Client: The target is large ribosomal subunit protein eL31 from Chlamydomonas reinhardtii.

Target sequence: MAKDKSRSKEQVTREYTIHLSKRLHKTSFKKCAPKAVKEIRKFASKVMGTSDVRLDVKLNKAVWSKGIKNVPTRLRIVISRRRNDDEDAKEEMYSFVTVAEDQSTKGKGTVVVQDA

Starting minibinder: GDEELEEMYLQQLEIYGNDPEKVLEFVEELYEQHKGKDKEATEDIAEFIAYVKAEIEEERENQ

Predicted complex (target, then binder):
């Protein structure tokens, strides 16, 4: 039997491809860019297990780059789970989401970024 | 309507550290990128710019 219940969360950084057009496919929204930002937040929360998700300005610029009604079909993003050192923090960890430098998806899945 | 614009503004404020001037700078830059290329996009962005400017001006006047 495996025992991993007592482990505290560790800091990790991973690179993902998020398929925005697929996540917005069924909706007839006038303003897709704000909705895409919400979907990115949900995705990061799910994969990192944090409710505190903070988005980088560079990510926001990439999502809005085609105007308010259009979004990139997919986007390579980098999600980091970091320790929240604030005394009054509700959660021990938070997630920070930014856009990857290389937007190529060729031969890539989820990539663990070496510690920086 | 106005509810969508308010929600969008609050989202952008959070990303830009609750600095409305930075939000305005971003959306004005976005407008310039689409100006003369995509009329529908520039009209949408202009509507949001007007909303952000009104919020900033109201705050100045209530000081």
């Amino acid at each position: 039997m495996a025992k991993d219940k007592s482990r505290s969360k560790e800091q990790v950084t991973r690179e993902y491809t998020i398929h925005l057009s697929k996540r917005l496919h069924k909706t007839s929204f006038k303003k897709c860019a704000p909705k895409a930002v919400k979907e990115i937040r949900k995705f990061a929360s799910k994969v990192m297990g944090t409710s505190d998700v903070r988005l980088d300005v560079k990510l926001n610029k990439a999502v809005w780059s085609k105007g308010i009604k259009n979004v990139p079909t997919r986007l390579r993003i980098v999600i980091s789970r970091r320790r929240n050192d604030d005394e009054d923090a509700k959660e021990e960890m938070y997630s920070f989401v930014t856009v990857a430098e290389d937007q190529s998806t060729k031969g890539k899945g989820t990539v663990v970024v070496q510690d920086a | 309507g106005d509810e969508e614009l308010e929600e969008m503004y609050l989202q952008q404020l959070e990303i830009y550290g609750n600095d409305p001037e930075k939000v305005l700078e971003f959306v004005e830059e976005l407008y310039e990128q689409h100006k003369g290329k995509d009329k529908e996009a520039t009209e949408d962005i202009a509507e949001f710019i007007a909303y952000v400017k009104a919020e900033i001006e109201e705050e100045r006047e209530n000081q």

Consultant: All structures and binding effects discussed here are predicted by computation, not measured.

Client: What happens with p.Gln12Asn, p.Tyr16Lys, p.His34Tyr and p.Phe48Thr in the binder?

Consultant: Predicted binding is far weaker, so the starting design remains the template, the best design so far. There, binder Gln12 and Phe48 rest against target Trp64, Tyr16 against target Val57, and His34 against target Lys66. Gln12 and His34 also hydrogen-bond to the target's Asn60 and Ser65 backbone, respectively. The mutant cannot be placed reliably, and no single replacement can be blamed.

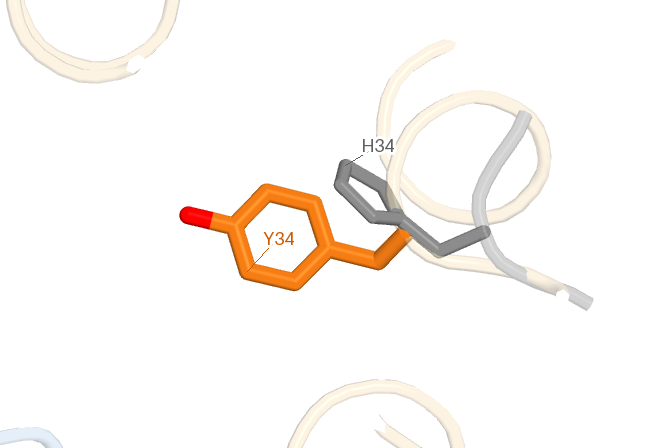
The p.His34Tyr site, with the old binder overlaid on the new pose; old side chains are gray, new ones orange and target residues blue, though none is near enough to appear here. In every panel, a dashed line is a polar contact in that particular model; only those that persist from model to model count as bonds in the text.

Client: What about p.Ala41Glu, in helix 3?

Consultant: The modelled interface improves, and this mutant becomes the template. Alanine has no lasting contact, whereas glutamate lies against target Gly67 and Lys69 and hydrogen-bonds to Asn70 and the backbone of Ile68 and Lys69. Its length and carboxylate probably suit this positively charged target loop.

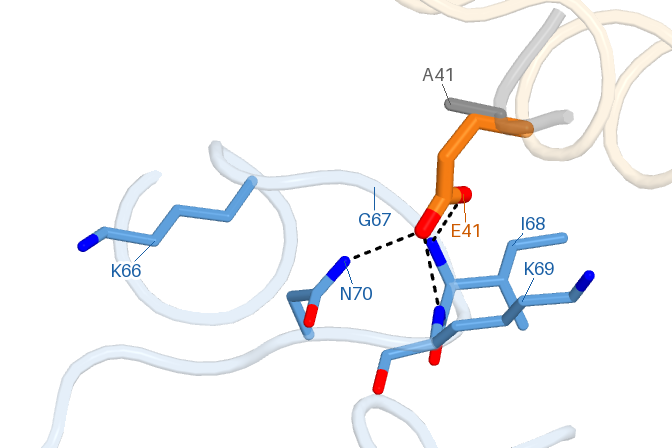
The p.Ala41Glu site with target Lys66, Gly67, Ile68, Lys69 and Asn70.

Client: And p.Glu43Arg with p.Asp44Gln, on the same helix?

Consultant: The ranking is essentially unchanged, and the template stays. Binder position 43 engages nothing consistently either way. Gln44 still touches target Lys69 but loses aspartate's salt bridge, while binder Asp38 gains one to that lysine, perhaps compensating.

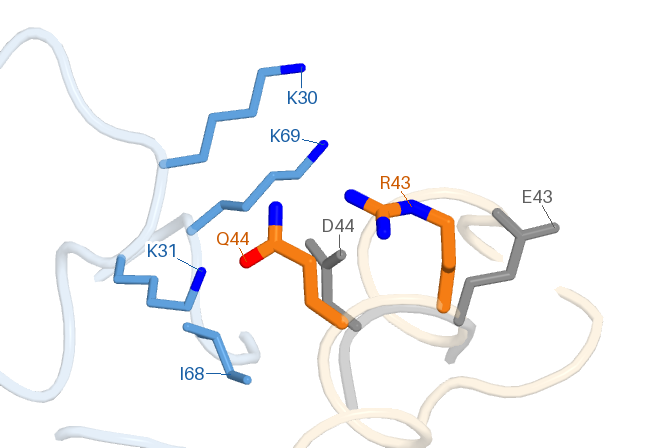
Replacements p.Asp44Gln and p.Glu43Arg with target Lys30, Lys31, Ile68 and Lys69.

Client: How do p.Glu14Asp and p.His34Arg fare?

Consultant: They rank slightly better, and both enter the template. In helix 1, the shorter Asp14 keeps the salt bridge to target Arg41. In helix 2, His34 touches target Lys66 and, in the outgoing template, bonds to the Gly67 backbone; Arg34 lies along both and bonds to the Lys66 backbone. Arginine may fit this loop better, but neither replacement is isolated.

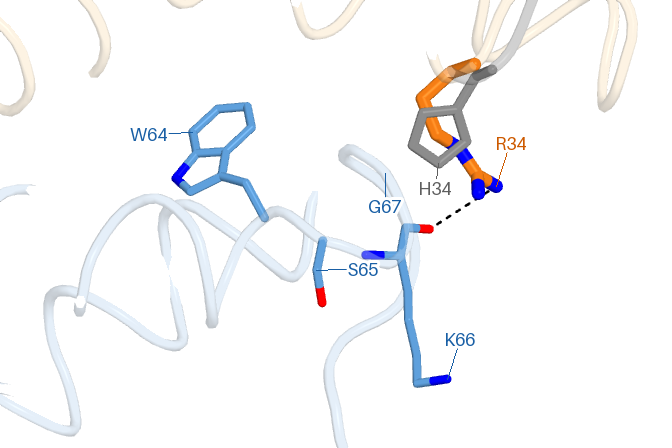
The p.His34Arg site with target Trp64, Ser65, Lys66 and Gly67.

Client: What do p.Gln33Lys and p.Asp44Gln do?

Consultant: Predicted binding is weaker, so neither is kept. Gln33, in binder helix 2, hydrogen-bonds to the backbone of target Ser65, a contact lysine loses. Binder position 44 shifts from target Lys31 to Lys30. The lost bond, or added positive charge near a lysine-rich surface, may be responsible.

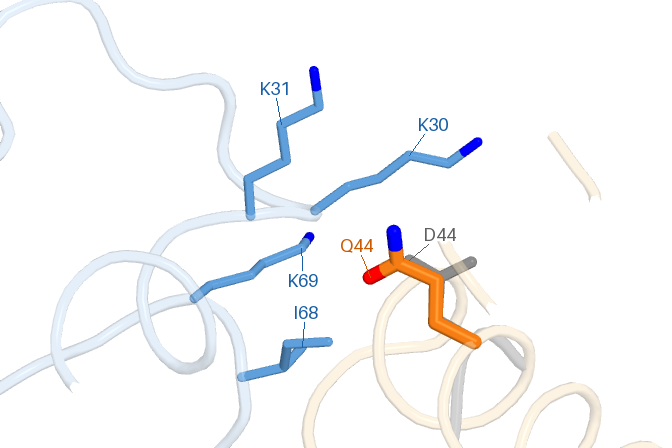
The p.Asp44Gln site with target Lys30, Lys31, Ile68 and Lys69.

Client: Suppose p.Asp44Gln comes with p.Glu47Asp?

Consultant: The modelled interface deteriorates sharply, and the template stands. Binder Asp44 rests on target Lys31, while Gln44 only grazes target Lys30, Ile68 and Lys69. Binder position 47 has no stable partner before or after. The contacts hardly explain so large a loss, though aspartate's poor helix propensity might contribute.

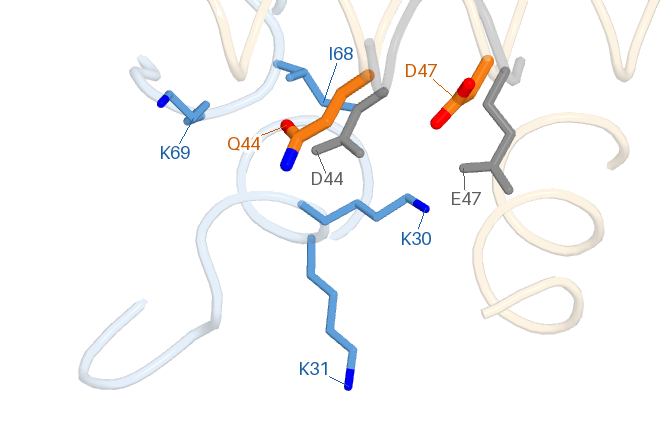
Replacements p.Asp44Gln and p.Glu47Asp with target Lys30, Lys31, Ile68 and Lys69.

Client: What of p.Glu7Ala, p.Asp44Gln, p.Val52Thr and p.Ile56Ala together?

Consultant: This mutant ranks about level and is not adopted. Ala7, in helix 1, gives up the salt bridge to target Lys38, and Gln44 trades target Lys31 for Lys30 and Ile68. Binder positions 52 and 56, in helix 3, remain without regular partners. That salt bridge looks dispensable.

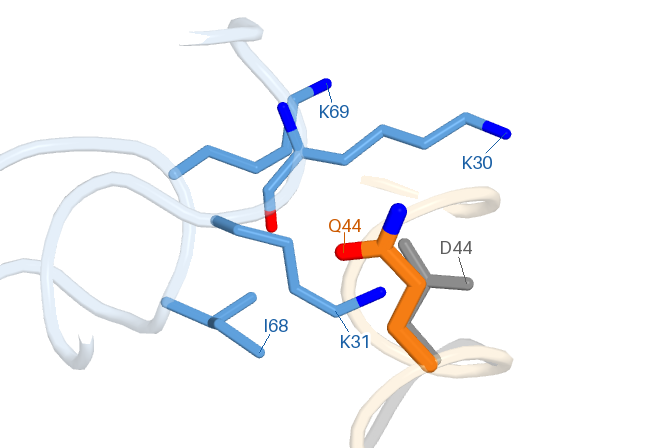
Replacement p.Asp44Gln beside target Lys30, Lys31, Ile68 and Lys69.

Client: And p.Glu4Tyr, p.Glu7Ile, p.Gln11Val and p.Glu40Asp?

Consultant: Predicted binding is much weaker, and all are dropped. In helix 1, Tyr4 and Ile7 still touch target Lys31 and Lys38 but cannot form salt bridges, although Tyr4 hydrogen-bonds to target Lys30. Val11 loses glutamine's bond to the backbone of target Pro34. In helix 3, the shorter Asp40 loses the bridges to target Lys30 and Lys69. These polar losses plausibly add up.

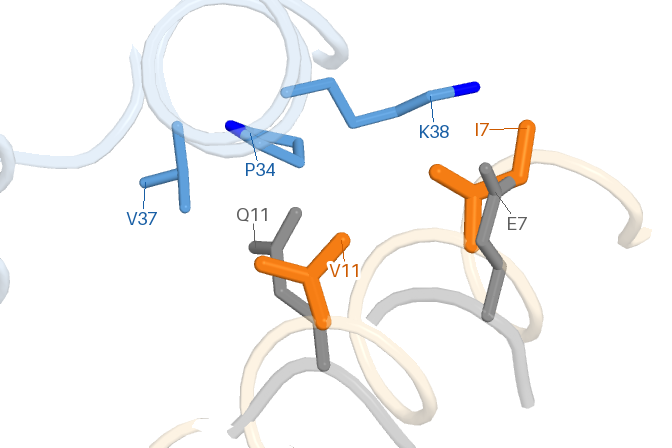
Replacements p.Gln11Val and p.Glu7Ile with target Pro34, Val37 and Lys38.

Client: How about p.Gln12Tyr, p.Ile15Leu, p.Asp38Glu and p.Glu40Tyr?

Consultant: The mutant ranks far worse and is set aside. In the template, Gln12 bonds to target Asn60, Ile15 nestles against target Leu55, Val57 and Asn60, and both Glu40 and the loop residue Asp38 pair with target Lys69. Bulky tyrosines could disrupt this arrangement, but without a trustworthy model of the complex the cause is uncertain.

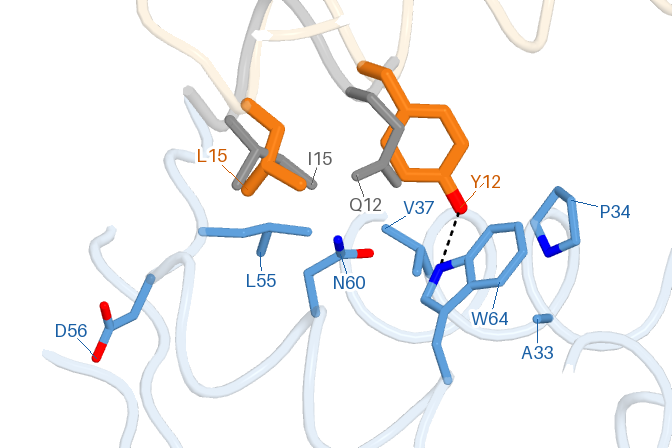
Replacements p.Ile15Leu and p.Gln12Tyr with target residues including Val37, Leu55, Asn60 and Trp64.

Client: What follows from p.Asp44Gln with p.Glu55Met?

Consultant: Predicted binding hardly changes, so the template stays. Gln44 touches target Lys31 as aspartate does, and position 55, in binder helix 3, holds no contact in either form. Binder Glu40 loses its bridge to target Lys30 without evident cost.

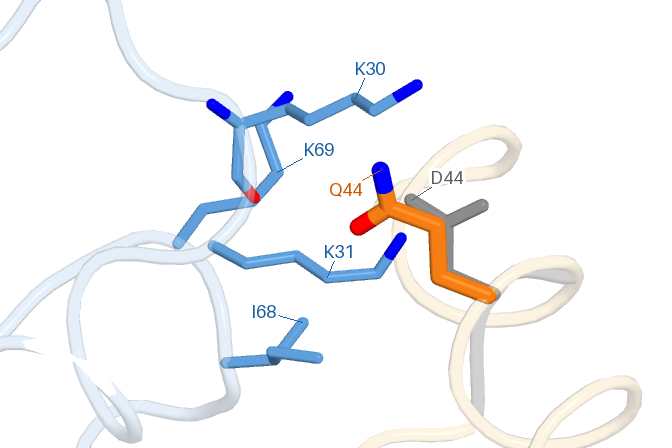
The p.Asp44Gln site alongside target Lys30, Lys31, Ile68 and Lys69.

Client: And p.Glu7Ala with p.Glu55Met?

Consultant: They rank about the same as the template, which is retained. Met55 finds no partner, and Ala7 again forfeits the bridge to target Lys38. That pairing may be worth little, or gains such as a bridge from binder Glu29 to target Lys61 may offset it.

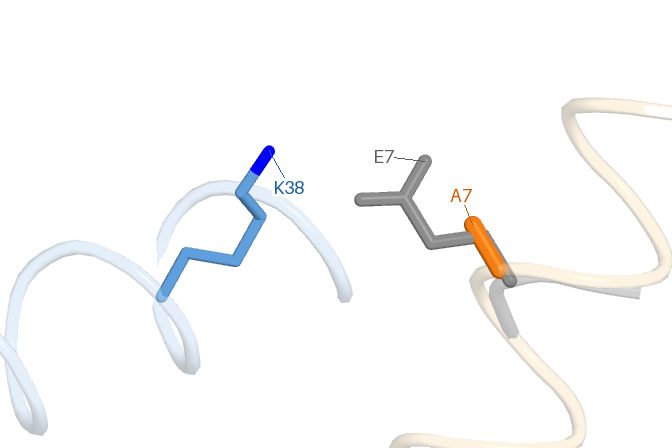
The p.Glu7Ala site with target Lys38.

Client: What does p.Arg34Ser do alone?

Consultant: The modelled interface deteriorates, so Arg34 stays. Serine loses both the backbone bond to target Lys66 and the packing along Lys66 and Gly67. It is probably too short to reach that loop from helix 2.

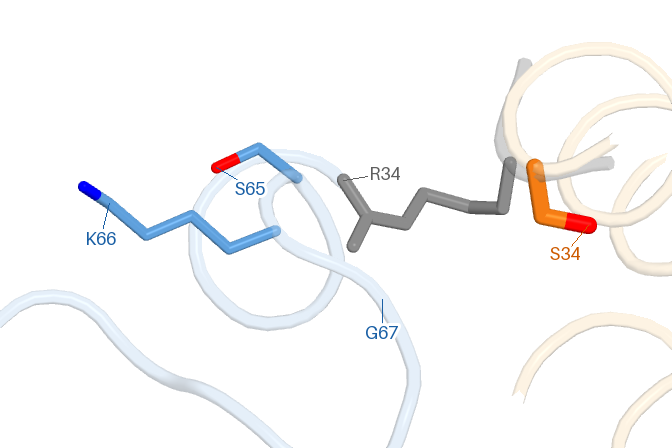
The p.Arg34Ser site with target Ser65, Lys66 and Gly67.

Client: And p.Gln12Leu, in helix 1?

Consultant: It ranks worse and is not kept. Glutamine hydrogen-bonds to target Asn60, whereas leucine merely brushes Asn60 and Trp64. Although binder Tyr16 picks up a bond to Asn60, this spot appears to favor glutamine's amide over a hydrocarbon of similar size.

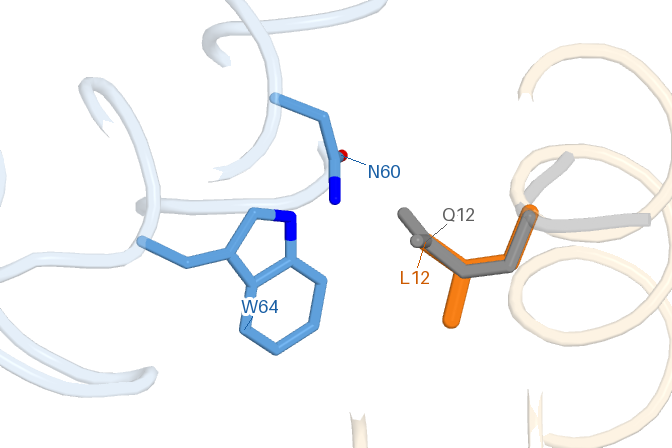
The p.Gln12Leu site with target Asn60 and Trp64.

Client: What about its neighbor, with p.Gln11Trp?

Consultant: Predicted binding is far weaker, and the template keeps Gln11. Glutamine bonds to the backbone of target Pro34 and sits against Val37; tryptophan leans on target Arg41 instead. Binder Glu4 also loses its bridge to target Lys31, and Phe26 its contact with target Lys61, suggesting that the large ring disturbs the wider fit.

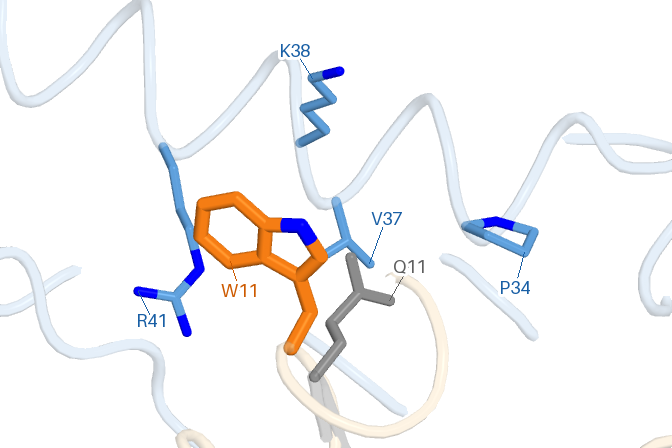
The p.Gln11Trp site with target Pro34, Val37, Lys38 and Arg41.

Client: How does p.Arg34Asn compare with the template?

Consultant: This mutant ranks worse, leaving arginine in place. Asparagine only skims target Ser65, Lys66 and Gly67, without arginine's backbone bond, and binder Asp38 loses its bridge to target Lys69. As with serine, polarity without reach seems insufficient.

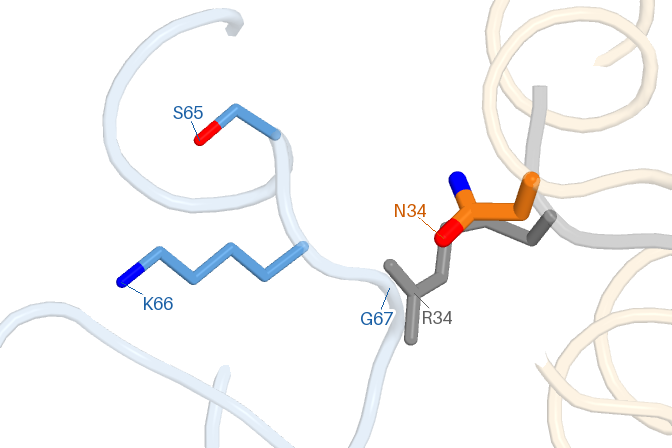
The p.Arg34Asn site with target Ser65, Lys66 and Gly67.

Client: What happens with p.Gln11Leu, p.Gln33Thr, p.Glu40Val and p.Phe48Ile?

Consultant: The modelled interface deteriorates, and none is carried forward. Leu11 touches target Val37 and Lys38 but loses the Pro34 backbone bond. Thr33 loses the bond to target Ser65, and Val40 the bridges to target Lys30 and Lys69. Ile48 meets target Trp64, which Phe48 no longer steadily contacts in this template, but added packing apparently cannot repay the polar losses.

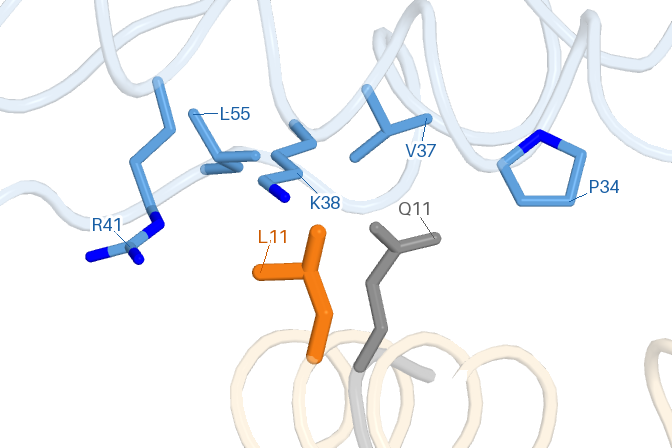
The p.Gln11Leu site with target Pro34, Val37, Lys38, Arg41 and Leu55.

Client: And p.Glu28Arg, p.Asp44Gln, p.Glu55Met and p.Glu57Ala?

Consultant: Predicted binding is slightly stronger, making this mutant the template. Binder position 44 moves from target Lys31 to Ile68, which binder Met8 now touches too. Position 28 in helix 2 and positions 55 and 57 in helix 3 have no persistent target contact before or after. Packing around Ile68 may help, but similar contacts appear in a mutant that ranks level, so the small gain has no clear source.

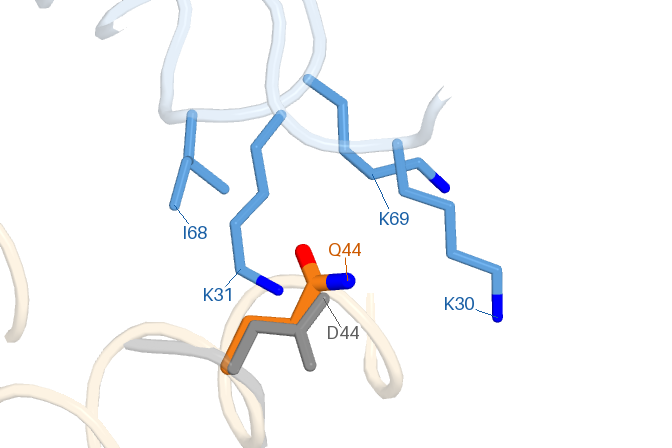
Replacement p.Asp44Gln with target Lys30, Lys31, Ile68 and Lys69.

Client: What does p.Gln11Leu do by itself?

Consultant: It ranks far worse, so Gln11 stays. Leucine touches target Lys38 but gives up glutamine's backbone bond to Pro34 and its packing against Pro34 and Val37. Valine, tryptophan and leucine all lack that bond, and every mutant carrying one here ranks lower, which suggests that it anchors helix 1.

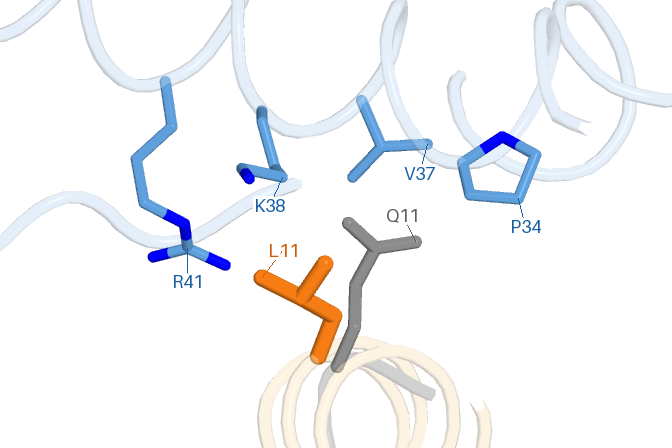
The p.Gln11Leu site with target Pro34, Val37, Lys38 and Arg41.

Client: Which design is best overall?

Consultant: The template carrying p.Glu14Asp, p.Glu28Arg, p.His34Arg, p.Ala41Glu, p.Asp44Gln, p.Glu55Met and p.Glu57Ala. It ranks far better than the start, and its interface is predicted with moderate confidence.

Final sequence: GDEELEEMYLQQLDIYGNDPEKVLEFVRELYEQRKGKDKEETEQIAEFIAYVKAMIAEERENQ

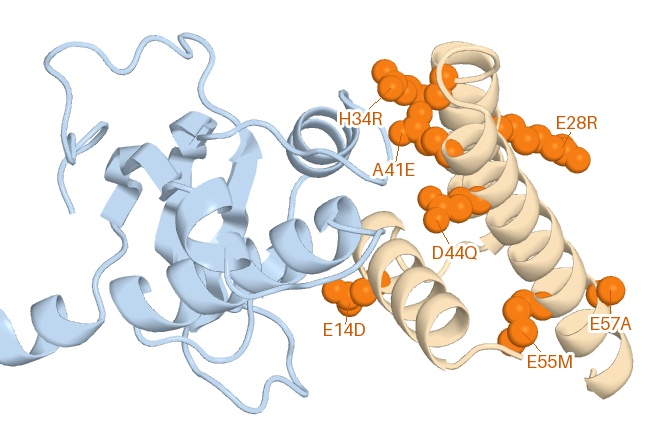
The whole final complex, with the target pale blue, the binder pale orange and side chains that differ from the start as orange spheres.

Client: So what does this target want from a binder?

Consultant: The predictions favor long polar side chains that reach the target's backbone: Gln11 to target Pro34, Arg34 to target Lys66, and Glu41 to target Ile68. They also favor Gln12, bonded to target Asn60. Single replacements support each of these.

Around them, the better models place binder acids at 4, 14, 38 and 40 against target Lys31, Arg41, Lys69 and Lys30. Hydrophobic contact comes from Met8 on target Pro34 and Ile68, Ile15 and Tyr16 around target Val57, and Phe26 and Leu30 on target Trp64, though none of these positions is varied alone. Binder positions 7, 44 and 55 appear tolerant.

The predictions disfavor hydrophobic replacements at binder positions 11 and 12 and short side chains at 34. Less certainly, since the evidence comes from combined replacements, they also argue against giving up binder Gln33, Glu40 or Glu47.